# Tuning an antibody against a LuxR family regulator

The target is a LuxR family transcriptional regulator from Bacillales, or possibly one domain of it. The site combines the start of its chain, nearby helices and an aromatic patch where a helix runs into a loop.

Target sequence: MAIKQLSNRERDVAVLVAKGKKDVEIARILFISRRRVGELIFNIKEKWEITSRVEIGIGVYYFGWLQFQDDQDAWTPPFYTTGHLQEVQI

Starting antibody Fv: VH: QVQLVQSGAEVKKPGASVKVSCKASGYTIADHDINWMRQAPGQGLEWMGWIIRVFGRSTYADKFQGRVTFTLDTSISTAYMELSRLRSDDTAVYYCARLPRGRIRRNSFDIWGQGTLVTVSS VL: DVVMTQSPLSLPVTLGQPASISCRSSQSLETLFGRTYLHWYLQKPGQSPQLLIYEVSNRDSGVPDRFSGSGSGTDFTLKISRVEAEDVGVYYCMQYYNILFTFGQGTKLEIK

Computed backbone of the complex, before any changes:
């Protein structure tokens, strides 16, 4: 089975999902409707043959579209291990 | 030291299949992804695809979709590329290359196999 | 898919003189919060390709500092400040966007 490349807009949505943004926040950031965000998330799941929003985040970091690092734009949940706790930032 | 050692040259007739192996020498293939490229005589490099191990799926360049399969045997640290329904324009040197997952050299091919010449002729 | 276009395709250079190779992508390689995965490879005669520059401007280990990379968006450049005989071969740019990789056509550098 083969997975497919995301569109540029689908990639943008995937990255924002991985940063922990909710659909309404994604819609605001990208200047699109919440319904359009839902369509894009559905398309990502279909193209990657995955079923969960968590898997979108996993893929984004695996593909190197985002990197795990401390920076001021990142929020990282406490107590996750890939075995680090990271500082919560706003 | 990690090296990628490929199987030897092959001569095939049109319509046949070829399976090229790529063995990680030095240790397991576990910490990197293998990508496949080819280079027709006198031509440039062409990317063919890779196994995306996190999802257990491959992706292929469009022109090879339906004709190429990638497999991995982790017990012997060996990746395989099989190209079916060969045509004369599939004559090329086929390369495997390592895609590191760390921060340095991310998403570049830092180590390449020696290449495997596949000749398709009637 | 992203198309990479190199210029020139053939580059004869006098020893000790500078050389410059252009690589242009059909769409911007810059992404939201991301890095730019544009790389350069050298394939010397009879050899496998070897990584030269990764992520636009970072020289790989052991690459002389006469090699430099630059660019952004759709336009990228590899420069050799003083060409040496060992620099002969074919230079490829390569991009990674999403999950797909694309090479430029290659630039054959030779000493004239």
């Amino acid at each position: 089975m083969a997975i497919k490349q995301l569109s540029n807009r689908e990639r943008d949505v995937a990255v924002l999902v991985a940063k922990g943004k909710k659909d309404v926040e994604i819609a605001r950031i990208l200047f699109i409707s919440r319904r359009r965000v839902g369509e894009l998330i559905f398309n990502i799941k279909e193209k990657w043959e995955i079923t969960s929003r968590v898997e979108i985040g996993i893929g984004v970091y695996y593909f190197g579209w985002l990197q795990f690092q401390d920076d001021q734009d990142a929020w990282t949940p406490p107590f996750y291990t890939t075995g680090h706790l990271q500082e919560v930032q706003i | 030291q990690v090296q990628l050692v490929q199987s030897g040259a092959e001569v095939k007739k049109p319509g046949a299949s070829v399976k090229v192996s790529c063995k990680a020498s030095g240790y397991t293939i576990a910490d990197h992804d293998i990508n496949w490229m080819r280079q027709a005589p006198g031509q440039g490099l062409e990317w063919m695809g890779w196994i995306i191990r996190v999802f257990g799926r491959s992706t292929y360049a469009d022109k090879f979709q339906g004709r190429v399969t990638f497999t991995l045997d982790t017990s012997i640290s060996t990746a395989y590329m099989e190209l079916s329904r060969l045509r004369s324009d599939d004559t090329a040197v086929y390369y495997c290359a390592r895609l590191p997952r760390g921060r340095i050299r991310r998403n570049s091919f830092d180590i390449w196999g020696q290449g495997t010449l596949v000749t398709v002729s009637s | 898919d992203v198309v990479m276009t190199q210029s020139p395709l053939s580059l004869p250079v006098t020893l000790g003189q500078p050389a410059s190779i252009s690589c242009r992508s059909s769409q911007s390689l810059e992404t939201l919060f991301g890095r730019t995965y544009l790389h350069w490879y050298l394939q010397k005669p009879g050899q496998s390709p070897q990584l030269l520059i990764y992520e636009v401007s970072n020289r790989d280990s052991g690459v002389p500092d006469r090699f430099s990379g630059s660019g952004s968006g759709t336009d990228f450049t590899l420069k050799i400040s003083r060409v040496e005989a060992e620099d002969v071969g074919v230079y490829y740019c390569m991009q990674y966007y999403n999950i797909l990789f694309t090479f430029g056509q290659g630039t054959k550098l030779e000493i004239k």

All structures and binding effects here are computed, not measured. Numbering is sequential along each chain. Antibody residues carry a VH or VL label, and unlabelled residues belong to the target. Each candidate is built from and compared with the current lead, initially the starting antibody.

1. Q: VH F55 rests against W48, I50, G59 and F63, while VL N98 hydrogen-bonds with L6, R11 and W65. Are VH F55I and VL N98R tolerated without loss of affinity? A: No, predicted affinity falls sharply. No reliable pose emerges, so the cause is uncertain, though shrinking a well-packed ring and crowding a polar niche could both hurt.

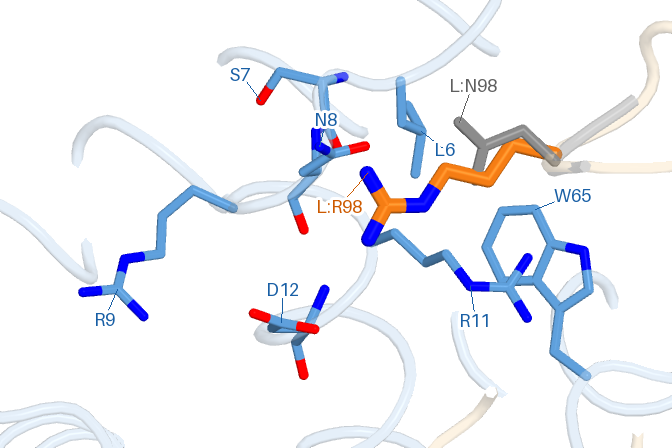
VL N98R overlaid on the earlier pose, with the old side chain gray, the new one orange, and target residues including L6, R11 and W65 blue. Here and below, any dashes link polar atoms that lie close in one sampled model; only those that persist from model to model count as bonds in the text.

2. Q: Does VH F55L, a single substitution at the ring facing W48 and F63, sacrifice binding strength? A: Yes, predicted strength drops. The pose is uncertain, but leucine is also hydrophobic, which suggests that phenylalanine's size or flat aromatic face matters.

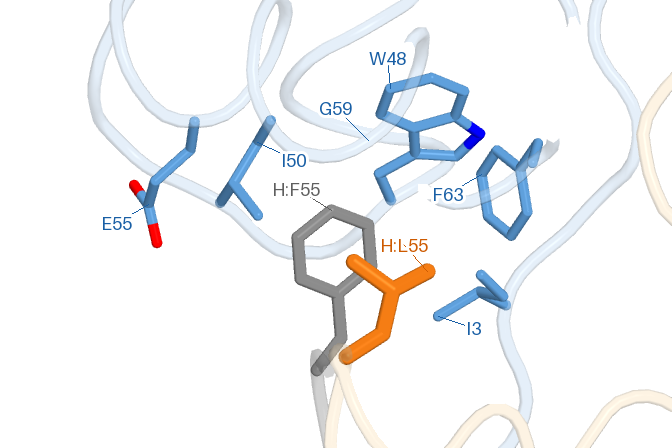
VH F55L overlaid on the earlier pose, near W48, I50 and F63.

3. Q: VH D33 hydrogen-bonds to Y62, and VL T31 to R11. Will the target be bound less tightly after VH D33V and VL T31K? A: Yes, less tightly in the model. Valine only grazes Y62, lysine finds no stable partner, and VH R101 also lets go of Y62. The lost hydrogen bonds may be responsible, as may a positive charge placed near R11.

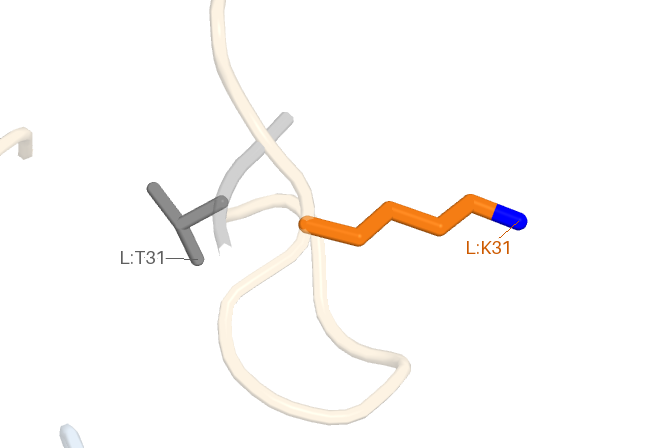
VL T31K with the old binder overlaid on the new pose and no target residue near enough to show.

4. Q: Up, down or flat: how does VH F55G, again at the position facing W48, I50 and F63, affect binding? A: Predicted binding goes far down. No dependable pose results. Glycine has no side chain, so it probably leaves this hydrophobic surface uncovered and may loosen the loop.

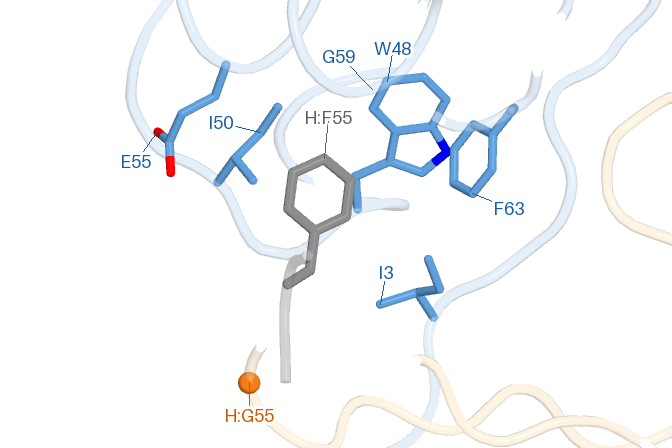
VH F55G overlaid on the earlier pose, near W48, I50 and F63.

5. Q: VH V54 touches Y62, while VH R57 lies against M1 and I3 and forms a salt bridge with E49. Do VH V54L and VH R57K strengthen binding? A: Yes, predicted binding strengthens, and this candidate becomes the current lead. Leucine reaches I58 as well as Y62, and its backbone hydrogen-bonds to Y62. Lysine keeps the salt bridge and settles against E49. Closer packing at either position could explain the gain.

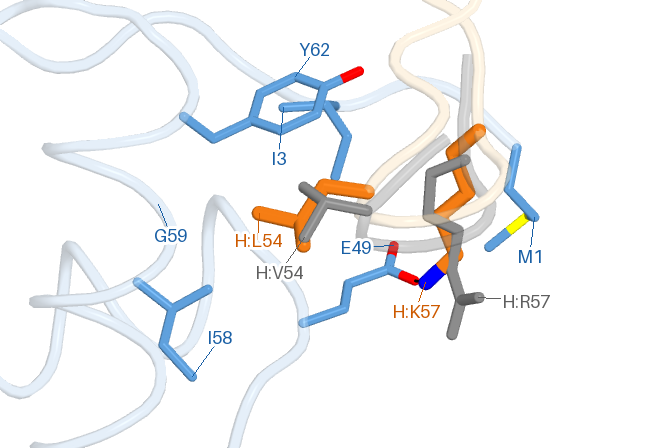
VH R57K and VH V54L with I3, E49, I58 and Y62.

6. Q: VH L54 contacts I58 and Y62, and VH S58 pairs backbone to backbone with I3. If VH L54I and VH S58V were made, would binding suffer? A: Yes, it is predicted to suffer badly. Isoleucine keeps the packing but loses the backbone bond to Y62. Valine adds contacts with M1 and A2, yet neighbouring VH T59 loses its bond to I3. Both new side chains branch close to the backbone, which may strain the loop.

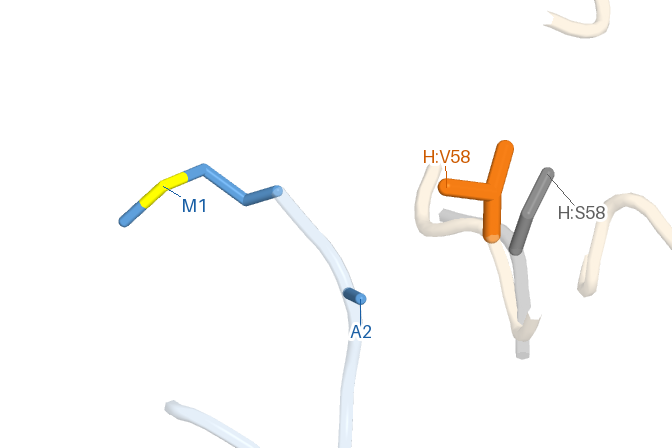
VH S58V beside M1 and A2.

7. Q: VL L100 leans on Q5. Is VL L100H tolerated without loss of affinity? A: Yes, and predicted affinity even improves, so the substitution joins the current lead. Histidine keeps the packing and adds a hydrogen bond to Q5. A polar ring probably suits glutamine's amide better than a plain hydrocarbon does.

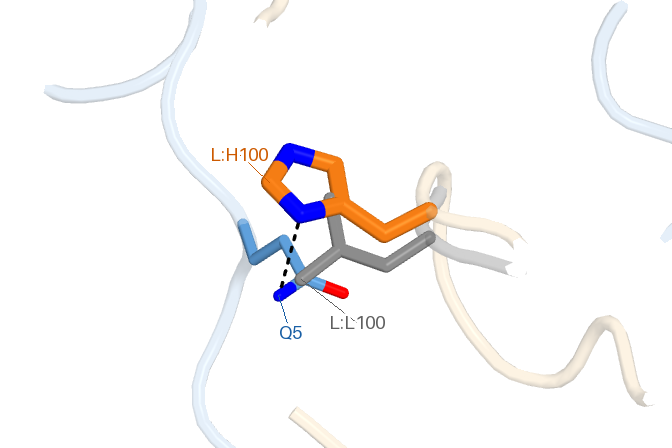
VL L100H beside Q5.

8. Q: VL Y37 hydrogen-bonds with G64 and Q67, and VL N98 with L6 and W65. Do VL Y37A and VL N98Y sacrifice binding strength? A: Yes, the predicted loss is large. Alanine makes no lasting contact. The new tyrosine trades asparagine's bonds for one to N8, and VL H100 loses its bond to Q5. Disruption of this polar network is the likely cost, though the substitutions cannot be judged separately.

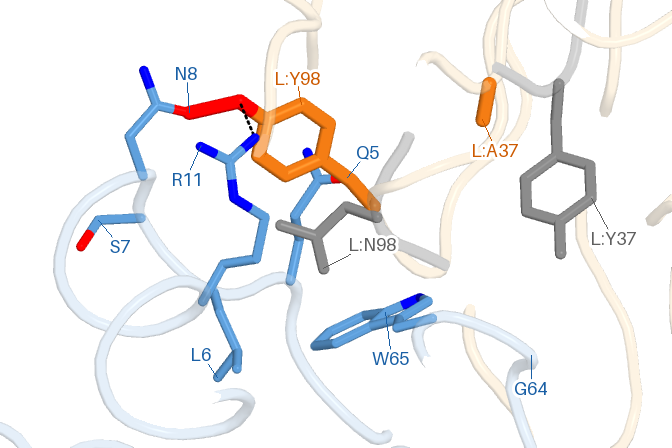
VL N98Y and VL Y37A with Q5, L6, N8, G64 and W65.

9. Q: VH R106 hydrogen-bonds to Q67 and the backbones of Y61 and Y62, while VL I99 nestles against I3, Q5 and F63. Will the target be bound less tightly after VH R106F and VL I99L? A: Yes, far less tightly by prediction. Phenylalanine finds no steady partner, leucine loses Q5, and the first VL loop gives up contacts with N8, R11 and L16. Either the bulky ring or leucine's different branching may disturb the fit.

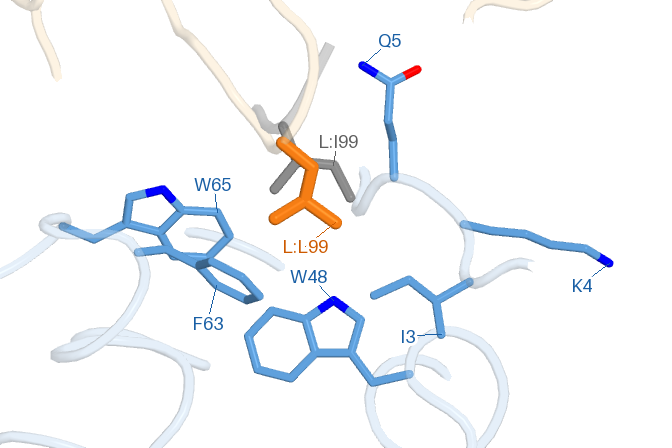
VL I99L among I3, Q5, F63 and W65.

10. Q: VH S58 hydrogen-bonds with I3. Does VH S58A send binding up, down or leave it flat? A: Predicted binding is about flat, and the current lead keeps serine. Alanine makes the same backbone bond, so the hydroxyl appears dispensable.

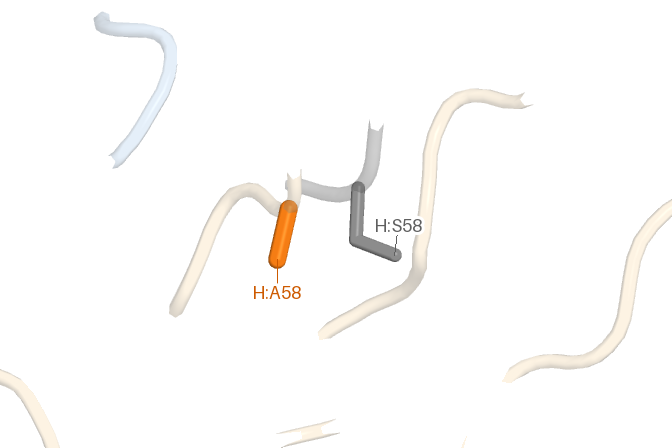
VH S58A, with no target residue near enough to show.

11. Q: VH K57 touches I3 and pairs with E49, while VH R103 only brushes D70. Do VH K57Y and VH R103H strengthen binding? A: No, predicted binding gets much weaker. Tyrosine cannot form the salt bridge, which is a plausible cause, but with paired substitutions and no trustworthy pose that remains a guess.

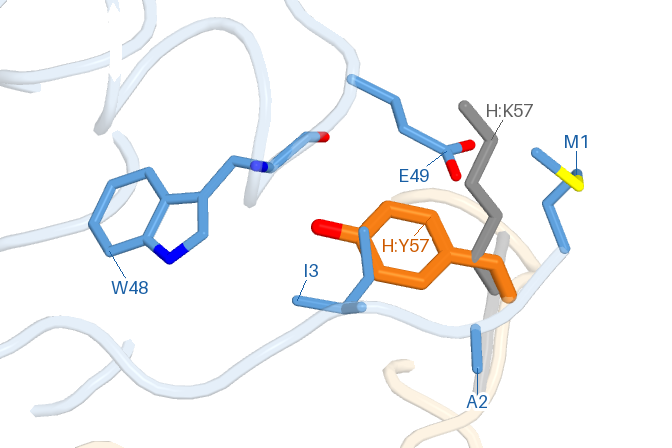
VH K57Y overlaid on the earlier pose, near M1, I3 and E49.

12. Q: VH S58 pairs with I3, and VL Y97 lies against R11 and bonds to it through its own backbone. Would binding suffer with VH S58N and VL Y97L? A: No, it is expected to hold roughly steady, and the current lead stays. Packing on R11 disappears, but both positions keep their backbone bonds, which may matter more than their side chains.

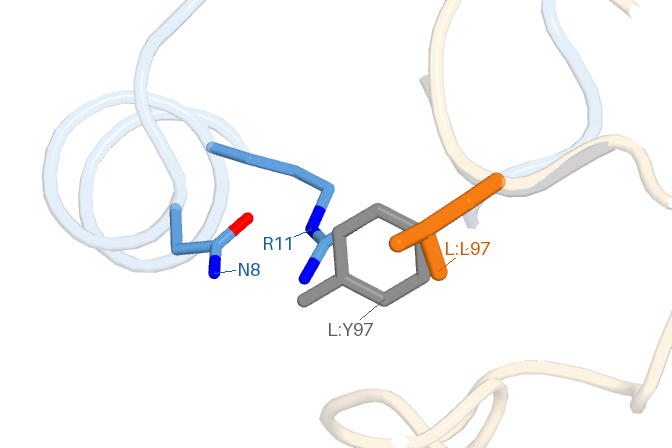
VL Y97L beside N8 and R11.

13. Q: VH S58 bonds to I3, and VH R106 to Y61, Y62 and Q67. Are VH S58A and VH R106S tolerated? A: Yes, predicted affinity is essentially unchanged, though neither is carried forward. Alanine keeps the backbone pairing. Serine makes no stable contact, but VH R105 picks up bonds to Y62 and Q67, apparently covering for its neighbour.

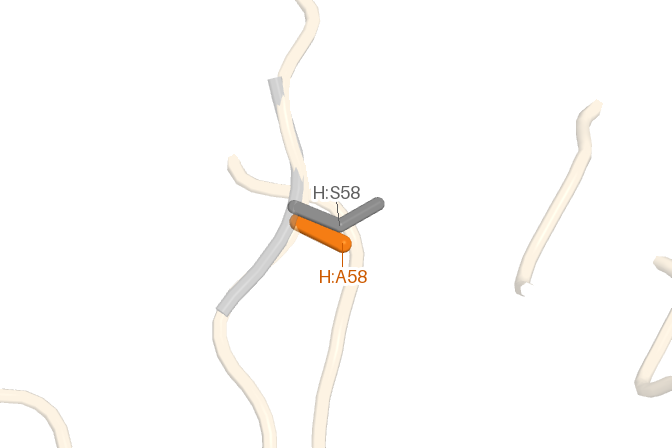
VH S58A, shown without target residues because none lies close enough.

14. Q: VH A30 has no regular target contact, while VL H100 touches and hydrogen-bonds to Q5. Do VH A30T and VL H100R sacrifice binding strength? A: Yes, modelled strength declines. Threonine stays unengaged, and arginine touches Q5 without the hydrogen bond. That loss may contribute, along with the bonds that VH L54 and VH T59 give up.

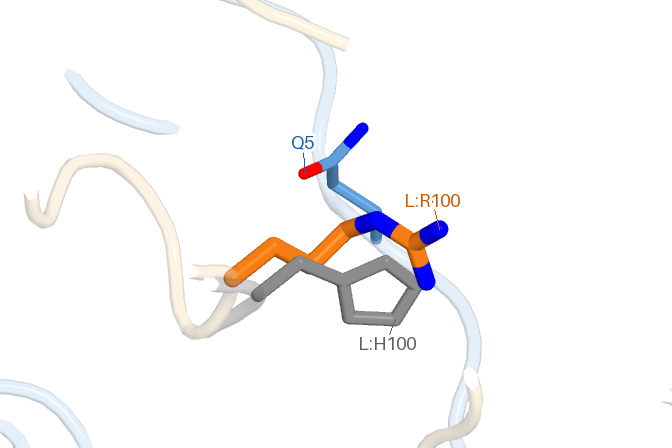
VL H100R beside Q5.

15. Q: VH A30 has no steady partner, and VL T31 rests on R11. Will the target be bound less tightly after VH A30T and VL T31P? A: No, it is predicted to be bound more tightly, and both substitutions enter the current lead. Threonine makes no lasting contact, proline only skims R11, and some bonds to Y62 disappear, so the contacts do not explain the gain. Proline might stiffen its loop in a useful shape, but it is not tested alone.

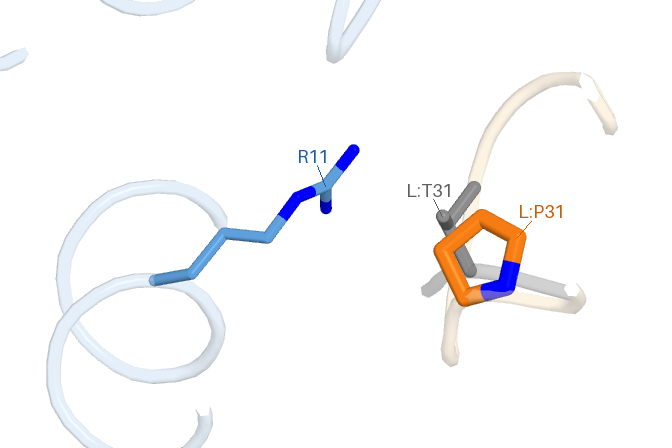
VL T31P beside R11.

The best design overall is candidate 15, carrying VH A30T, VH V54L, VH R57K, VL T31P and VL L100H. Its predicted binding is far better than the starting antibody's, and its interface is modelled with confidence.

Final sequence: VH: QVQLVQSGAEVKKPGASVKVSCKASGYTITDHDINWMRQAPGQGLEWMGWIIRLFGKSTYADKFQGRVTFTLDTSISTAYMELSRLRSDDTAVYYCARLPRGRIRRNSFDIWGQGTLVTVSS VL: DVVMTQSPLSLPVTLGQPASISCRSSQSLEPLFGRTYLHWYLQKPGQSPQLLIYEVSNRDSGVPDRFSGSGSGTDFTLKISRVEAEDVGVYYCMQYYNIHFTFGQGTKLEIK

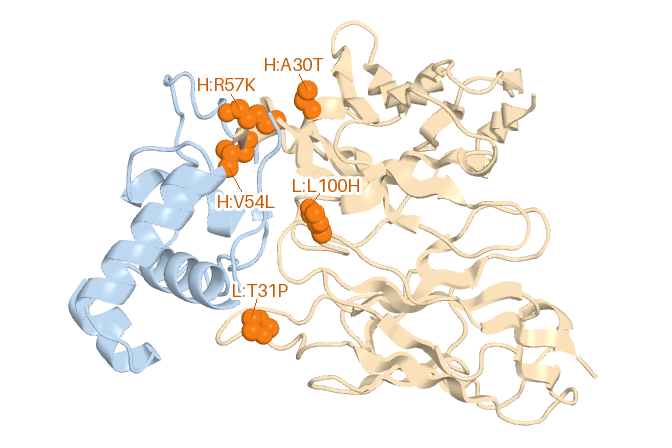
The final complex, with the target pale blue, the binder pale orange and side chains that differ from the start as orange spheres.

The predictions favor a binder that covers I3, W48, I58, Y62 and F63 with well-fitted hydrophobic side chains: aromatic rings at VH W50 and VH F55, and aliphatic groups at VH I52, VH L54 and VL I99. Around that core, they favor a positive VH K57 facing E49 and hydrogen-bonding side chains at VH D33, VL Y37, VL N98 and VL H100. The evidence is cleanest for VH F55 and VL H100, where single substitutions isolate the effect.

Some changes pass at VH S58, VH R106 and VL Y97, where backbone bonds or a neighbour seem able to do the work. The predictions argue against shrinking VH F55 and, less directly, against removing the charge opposite E49, putting bulky residues in place of VL N98, or assuming that leucine and isoleucine are interchangeable.